Student: The target is the bacterial prophage CP4-57 regulatory protein, AlpA: MSKVTSATGRHTSNTNAGTHTIARLPTAQAESGYSRSTIYLRMSQGLWTQQIRLGPRCIGWPASEISALNAARIAGKTDEEIRALVVKLEAARKSAA

The starting nanobody is: QGQLVESGGGLVQPGGSLRLSCADAGSSFASSNLAWYRQAPGKERELVARIITTGIAAYADFVKGRFTISRDNAKSTLYLQMNSLKPEDTAMYYCARQEYSRDGSKQYWGQGTRVTVSA

This is the structural model for those sequences.
Amino acid sequence: MSKVTSATGRHTSNTNAGTHTIARLPTAQAESGYSRSTIYLRMSQGLWTQQIRLGPRCIGWPASEISALNAARIAGKTDEEIRALVVKLEAARKSAA
Amino acid sequence: QGQLVESGGGLVQPGGSLRLSCADAGSSFASSNLAWYRQAPGKERELVARIITTGIAAYADFVKGRFTISRDNAKSTLYLQMNSLKPEDTAMYYCARQEYSRDGSKQYWGQGTRVTVSA
Repeated sequence: MSKVTSATGRHTSNTNAGTHTIARLPTAQAESGYSRSTIYLRMSQGLWTQQIRLGPRCIGWPASEISALNAARIAGKTDEEIRALVVKLEAARKSAA
Repeated sequence: QGQLVESGGGLVQPGGSLRLSCADAGSSFASSNLAWYRQAPGKERELVARIITTGIAAYADFVKGRFTISRDNAKSTLYLQMNSLKPEDTAMYYCARQEYSRDGSKQYWGQGTRVTVSA
């Protein structure tokens, strides 16, 4: 019965938002099932979205992108289809949004 | 290291062609993914195409079939062949190099070259 009460008139989406959550590398590994080296290899092959730099030593990926890439793999998409998806996901980031 | 310098932009009629080039003197060119982005007046910068180290390319939906990205690692040069140009392709075109490291990737930008498609 423990409950985190967010009695908030504030935007709780900062801590609970699904599609705007940024996953750091350990979380990206856990959610994708890939090792660190595999994520980097897939980035270099165009099969993983480019990381977002959050600070000098702080990088991550939107959790929604990890979910989309997982769904593509589960659906059996080809590498070519996944590269197209990666381009689409990065386009959806919109630097002004 | 290295700087990205775009060239090949200009004024062209609809249906015309241009070939953009991006020279990079950096030693990491061959080990980097490369991309073209564009930014039209009043719009957000958007990815046009990416080419990975092995030469495999991916394109944004809006340019598929009309543009071809390519790289010549021996000359450290990235290209974008643009055919069947439309007025909506009018934009500043930027090349980008993505370097990977244990600290993450870092993206480097050129100064851009202007493409204007008008009758």

Tutor: All structures and binding outcomes here are computed predictions, not measurements.

Student: Would R50N, numbered sequentially along the chain, make the binder better?

Tutor: Probably not; it looks worse. Binder Arg50, in CDR2, forms a salt bridge with target Glu90. Asparagine is shorter and neutral, which may explain why the variant has no reliable pose.

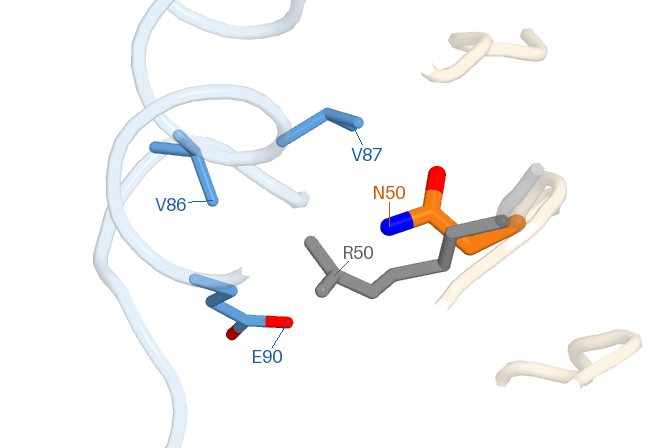
R50N near target Val87 and Glu90, with the old side chain gray, the new orange and target residues blue. In every panel, a dashed line is a polar contact in that particular model; the text goes by what most predictions agree on, which may be fewer bonds.

Student: Is binding better after R50L with Y59L, or not?

Tutor: It's predicted to be worse, and the pose is uncertain. Leucine cannot form the salt bridge, while CDR2's Tyr59 only grazes target Val87. The lost charge is a likely cause, but this round doesn't separate the mutations.

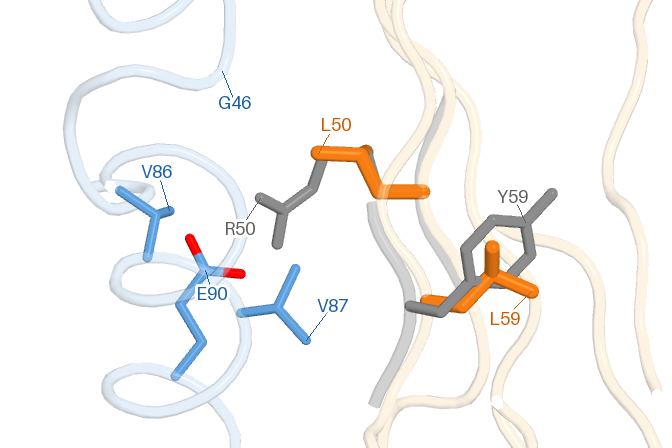
R50L and Y59L overlaid on the earlier pose, near target Val87 and Glu90.

Student: Does the N33H variant bind less or more avidly than the working design?

Tutor: Less avidly, by prediction. Asn33 in CDR1 hydrogen-bonds to the backbone of target Met43 and Ser44. The variant finds no convincing placement, perhaps because a ring fits poorly so near that backbone.

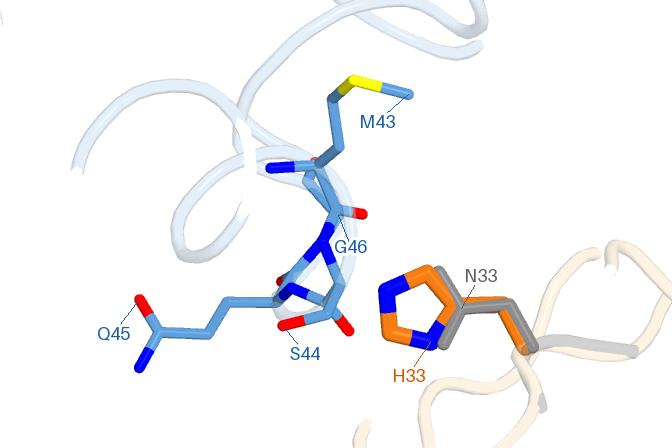
N33H overlaid on the earlier pose, near target Met43 and Ser44.

Student: Would I52G with S105R improve the binder?

Tutor: Probably not; it looks worse. CDR2's Ile52 rests against target Gln45 and Arg83, and the backbone of CDR3's Ser105 hydrogen-bonds to target Gln51. Glycine removes packing surface and arginine adds bulk; either could explain the uncertain pose.

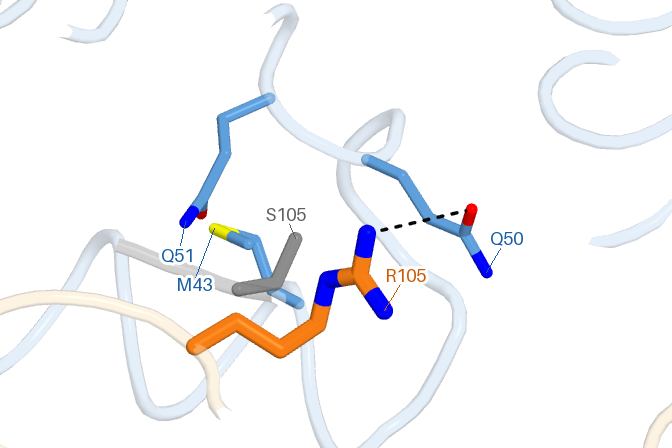
S105R near target Met43, Gln50 and Gln51.

Student: Is binding better after Y100F, or not?

Tutor: Better, the predictions say, so Y100F enters the working design. Either CDR3 ring lies against target Met43 and Ser44, though binder Asn33 now loses its bond to that methionine and its packing against that serine. Removing the hydroxyl may make the ring easier to bury.

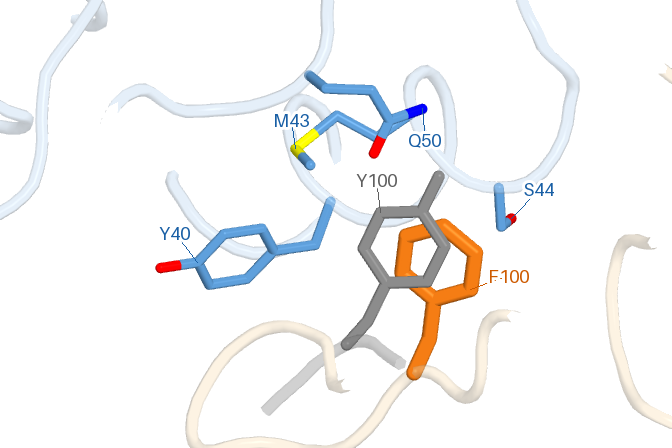
Y100F near target Tyr40, Met43 and Ser44.

Student: With R50Y and A58E, does it bind less or more avidly?

Tutor: Far less avidly, as modelled, with no dependable pose. Tyrosine gives up the salt bridge to target Glu90, and glutamate puts a larger, charged group where CDR2's Ala58 meets target Arg83. Both may contribute.

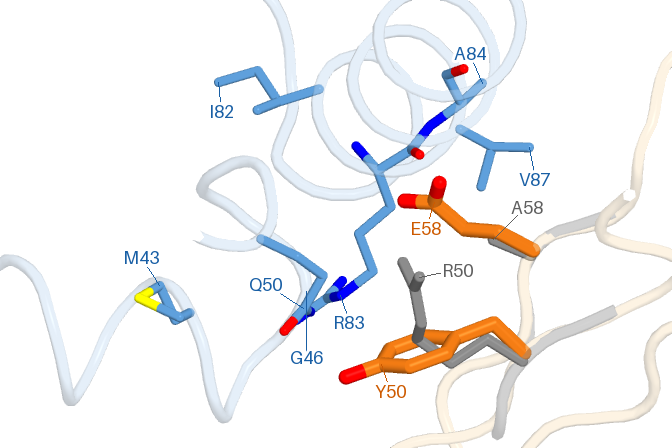
R50Y and A58E overlaid on the earlier pose, near target Arg83 and Val87.

Student: Would Q98S make the binder better?

Tutor: Probably not; it looks worse. CDR3's Gln98 both hydrogen-bonds to target Gln50 and packs against it, whereas serine keeps only the bond. Binder Asn33 regains its lost contacts, but apparently that doesn't make up for the shorter side chain.

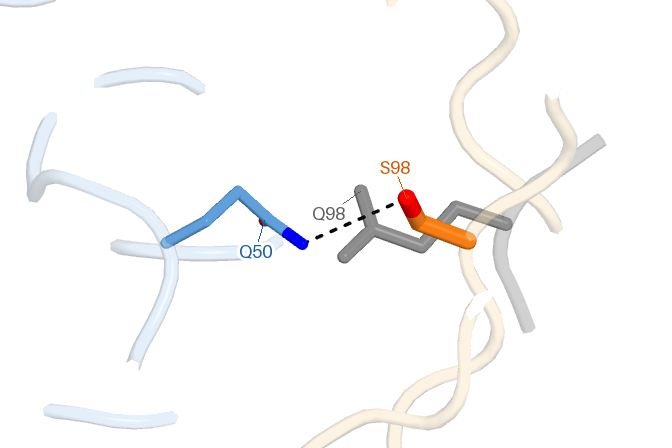
Q98S near target Gln50.

Student: Is binding better after Q107R, or not?

Tutor: It's computed to be worse. CDR3's Gln107 has no stable target contact, while arginine lies against target Gln50 and hydrogen-bonds to it. Binder Ser105 also gains a hydrogen bond to target Gln51. These added contacts don't explain the decline.

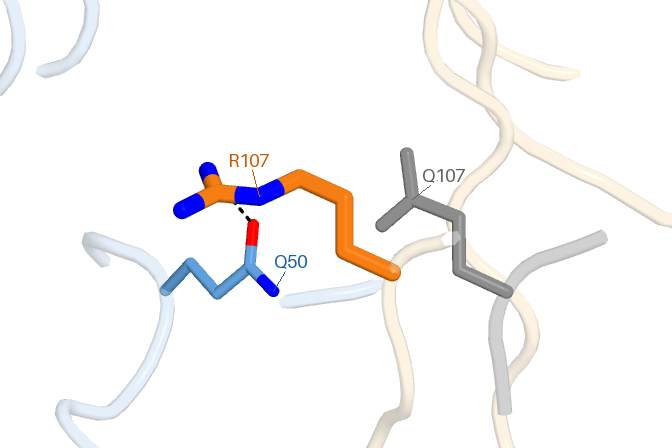
Q107R near target Gln50.

Student: Does the G104R variant bind less or more avidly?

Tutor: More avidly, by prediction, and the working design keeps it. CDR3's Gly104 brushes target Tyr40 and Gln51, and arginine only skims that tyrosine. However, neighbouring binder Asp103 now packs against target Arg36, so replacing flexible glycine may help by shaping the loop.

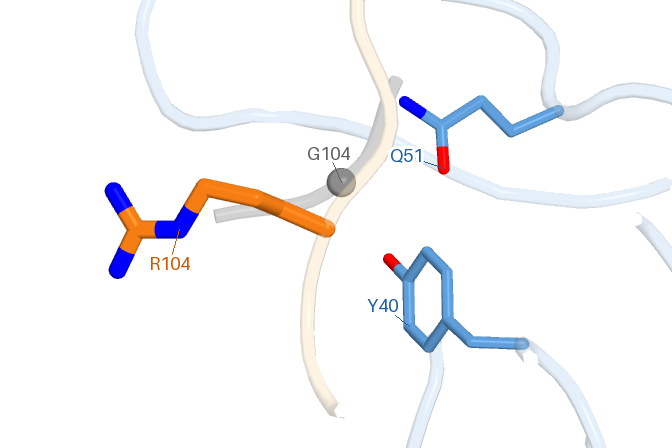
G104R near target Tyr40 and Gln51.

Student: Would F100W make the binder better?

Tutor: Probably not; it looks far worse. Binder Phe100 sits against target Met43 and Ser44, but the tryptophan variant cannot be placed reliably. Its double ring may be too large for this spot on the helix.

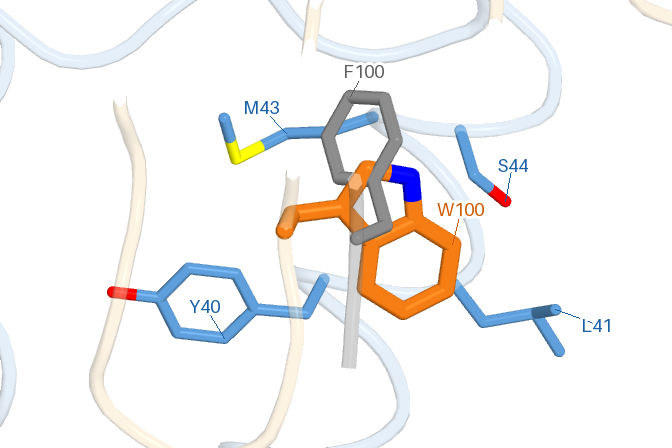
F100W overlaid on the earlier pose, near target Met43 and Ser44.

Student: Is binding better after R50K with Y59H, or not?

Tutor: It's predicted to be far worse. Binder Lys50 still pairs with target Glu90, and both it and binder Ala58 now pack against target Val87. Binder His59 grazes that valine, as the tyrosine does. The contacts leave the drop unexplained.

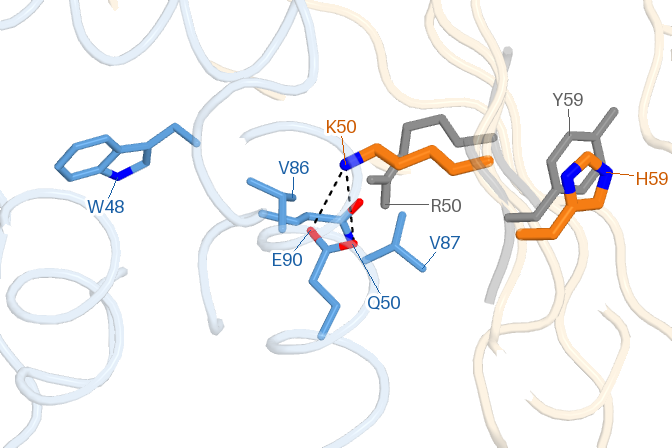
R50K and Y59H near target Val87 and Glu90.

Student: Does the S105A variant bind less or more avidly?

Tutor: About equally, as modelled, so the working design keeps Ser105. Both residues rest on target Tyr40 and hydrogen-bond to target Gln51, alanine through its backbone. The serine hydroxyl seems dispensable.

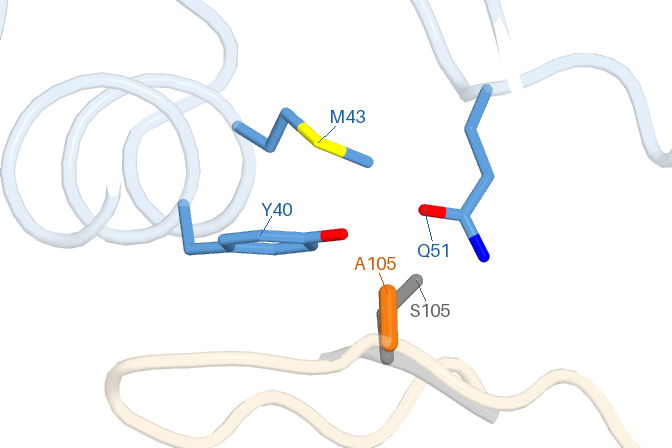
S105A near target Tyr40 and Gln51.

Student: Would R50K alone improve the binder?

Tutor: Probably not; it looks far worse even without Y59H. The salt bridge to target Glu90 survives, and binder Ala58 again gains packing against target Val87. Charge alone seems insufficient; arginine's reach and flat, branched tip may matter, though the contacts don't establish that.

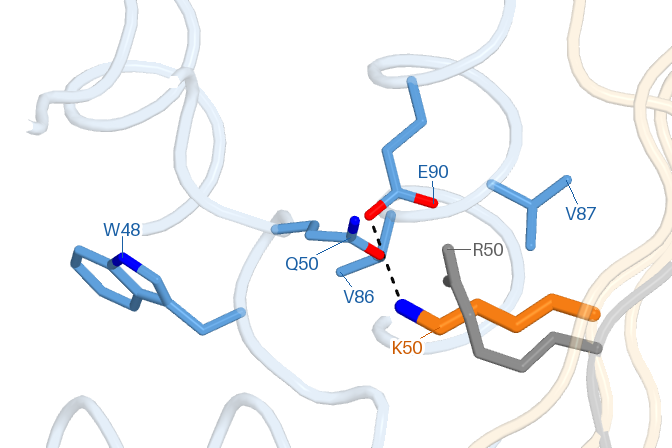
R50K near target Gln50, Val87 and Glu90.

Student: Is binding better after N33H in the current working design, or not?

Tutor: It's predicted to be far worse. Binder Asn33 here hydrogen-bonds to the backbone of target Ser44, and histidine again leaves the pose uncertain. As in the earlier round, the compact amide appears to fit better.

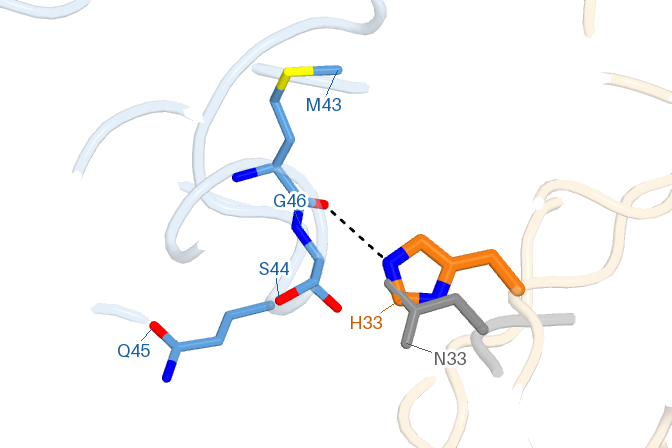
N33H near target Met43, Ser44 and Gln45.

Student: With F100L and S101M, does it bind less or more avidly?

Tutor: Far less avidly, by prediction, with no trustworthy pose. Leucine removes the flat ring facing target Met43 and Ser44, while methionine enlarges a CDR3 residue that only brushes target Tyr40. Losing the ring is a plausible cause, but it isn't isolated here.

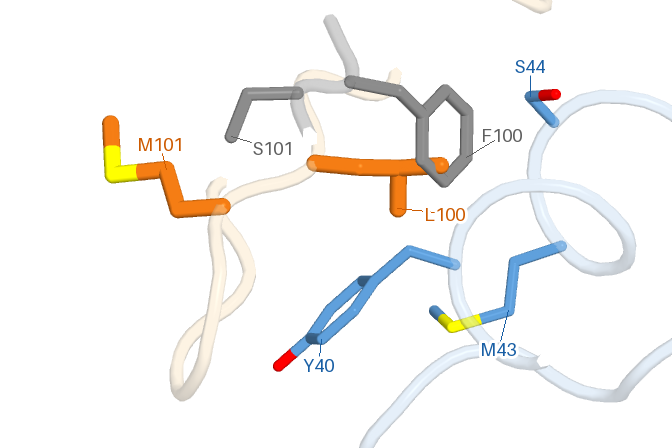
F100L and S101M near target Tyr40, Met43 and Ser44.

Student: Would I52L with A58S make the binder better?

Tutor: Probably, yes, and both join the working design. Binder Leu52 keeps isoleucine's packing against target Gln45, and binder Ser58, like alanine, only skims target Arg83 and Val87. Binder Asp103 gains a hydrogen bond from its backbone to target Arg36. The fit may shift subtly, but neither mutation can take sole credit.

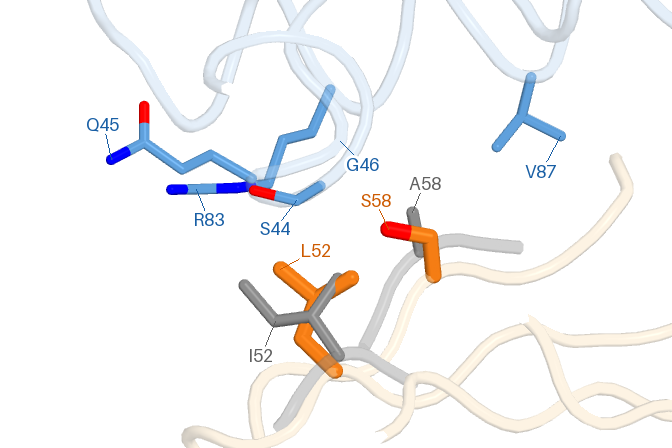
I52L and A58S near target Gln45, Arg83 and Val87.

Student: Is binding better after L52S, or not?

Tutor: It's computed to be far worse. Binder Leu52 leans on target Gln45, whereas the serine variant has no convincing placement. Like the earlier round that includes I52G, this suggests the position needs nonpolar bulk.

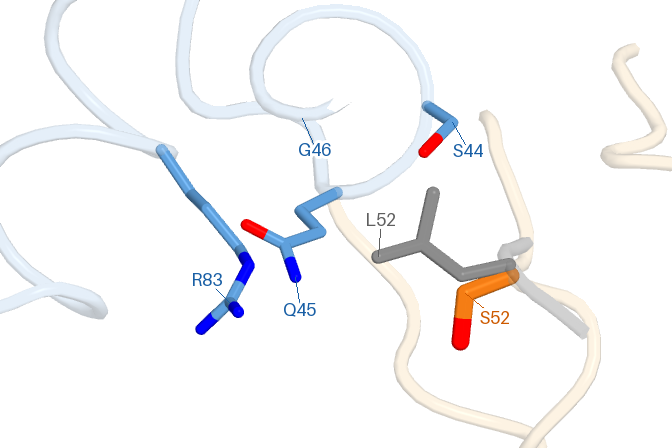
L52S overlaid on the earlier pose, near target Gln45 and Arg83.

Student: Which design comes out best overall?

Tutor: The one carrying I52L, A58S, Y100F and G104R. It has a confidently modelled interface and is predicted to bind far better than the start: QGQLVESGGGLVQPGGSLRLSCADAGSSFASSNLAWYRQAPGKERELVARILTTGIASYADFVKGRFTISRDNAKSTLYLQMNSLKPEDTAMYYCARQEFSRDRSKQYWGQGTRVTVSA

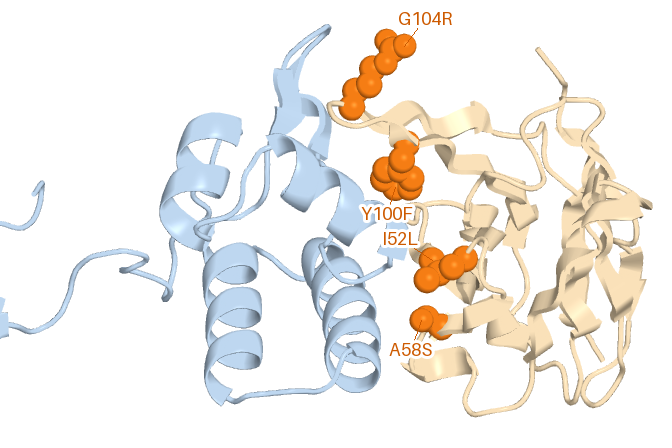
The whole final complex, with the target pale blue, the binder pale orange and side chains that differ from the start as orange spheres.

Student: What does this target want from a binder?

Tutor: The predictions favor arginine at binder position 50, pairing with target Glu90, and phenylalanine at 100, against target Met43 and Ser44. They also favor a compact amide at binder position 33 for the target's Ser44 backbone, a leucine-sized nonpolar side chain at 52 for target Gln45, and glutamine at 98 for target Gln50.

Around these, framework Glu46 forms a salt bridge with target Lys94, and binder Leu47 and Ile56 cover target Val87 and Arg83, respectively. In CDR3, Asp103 meets target Arg36, arginine is preferred to glycine at 104, and either serine or alanine at 105 suits target Tyr40 and Gln51.

On the binder, the predictions argue against replacing Arg50, even with lysine, putting histidine at 33 or tryptophan at 100, and shrinking 52 or 98. They also disfavor arginine at 107, where extra contacts come with weaker predicted binding.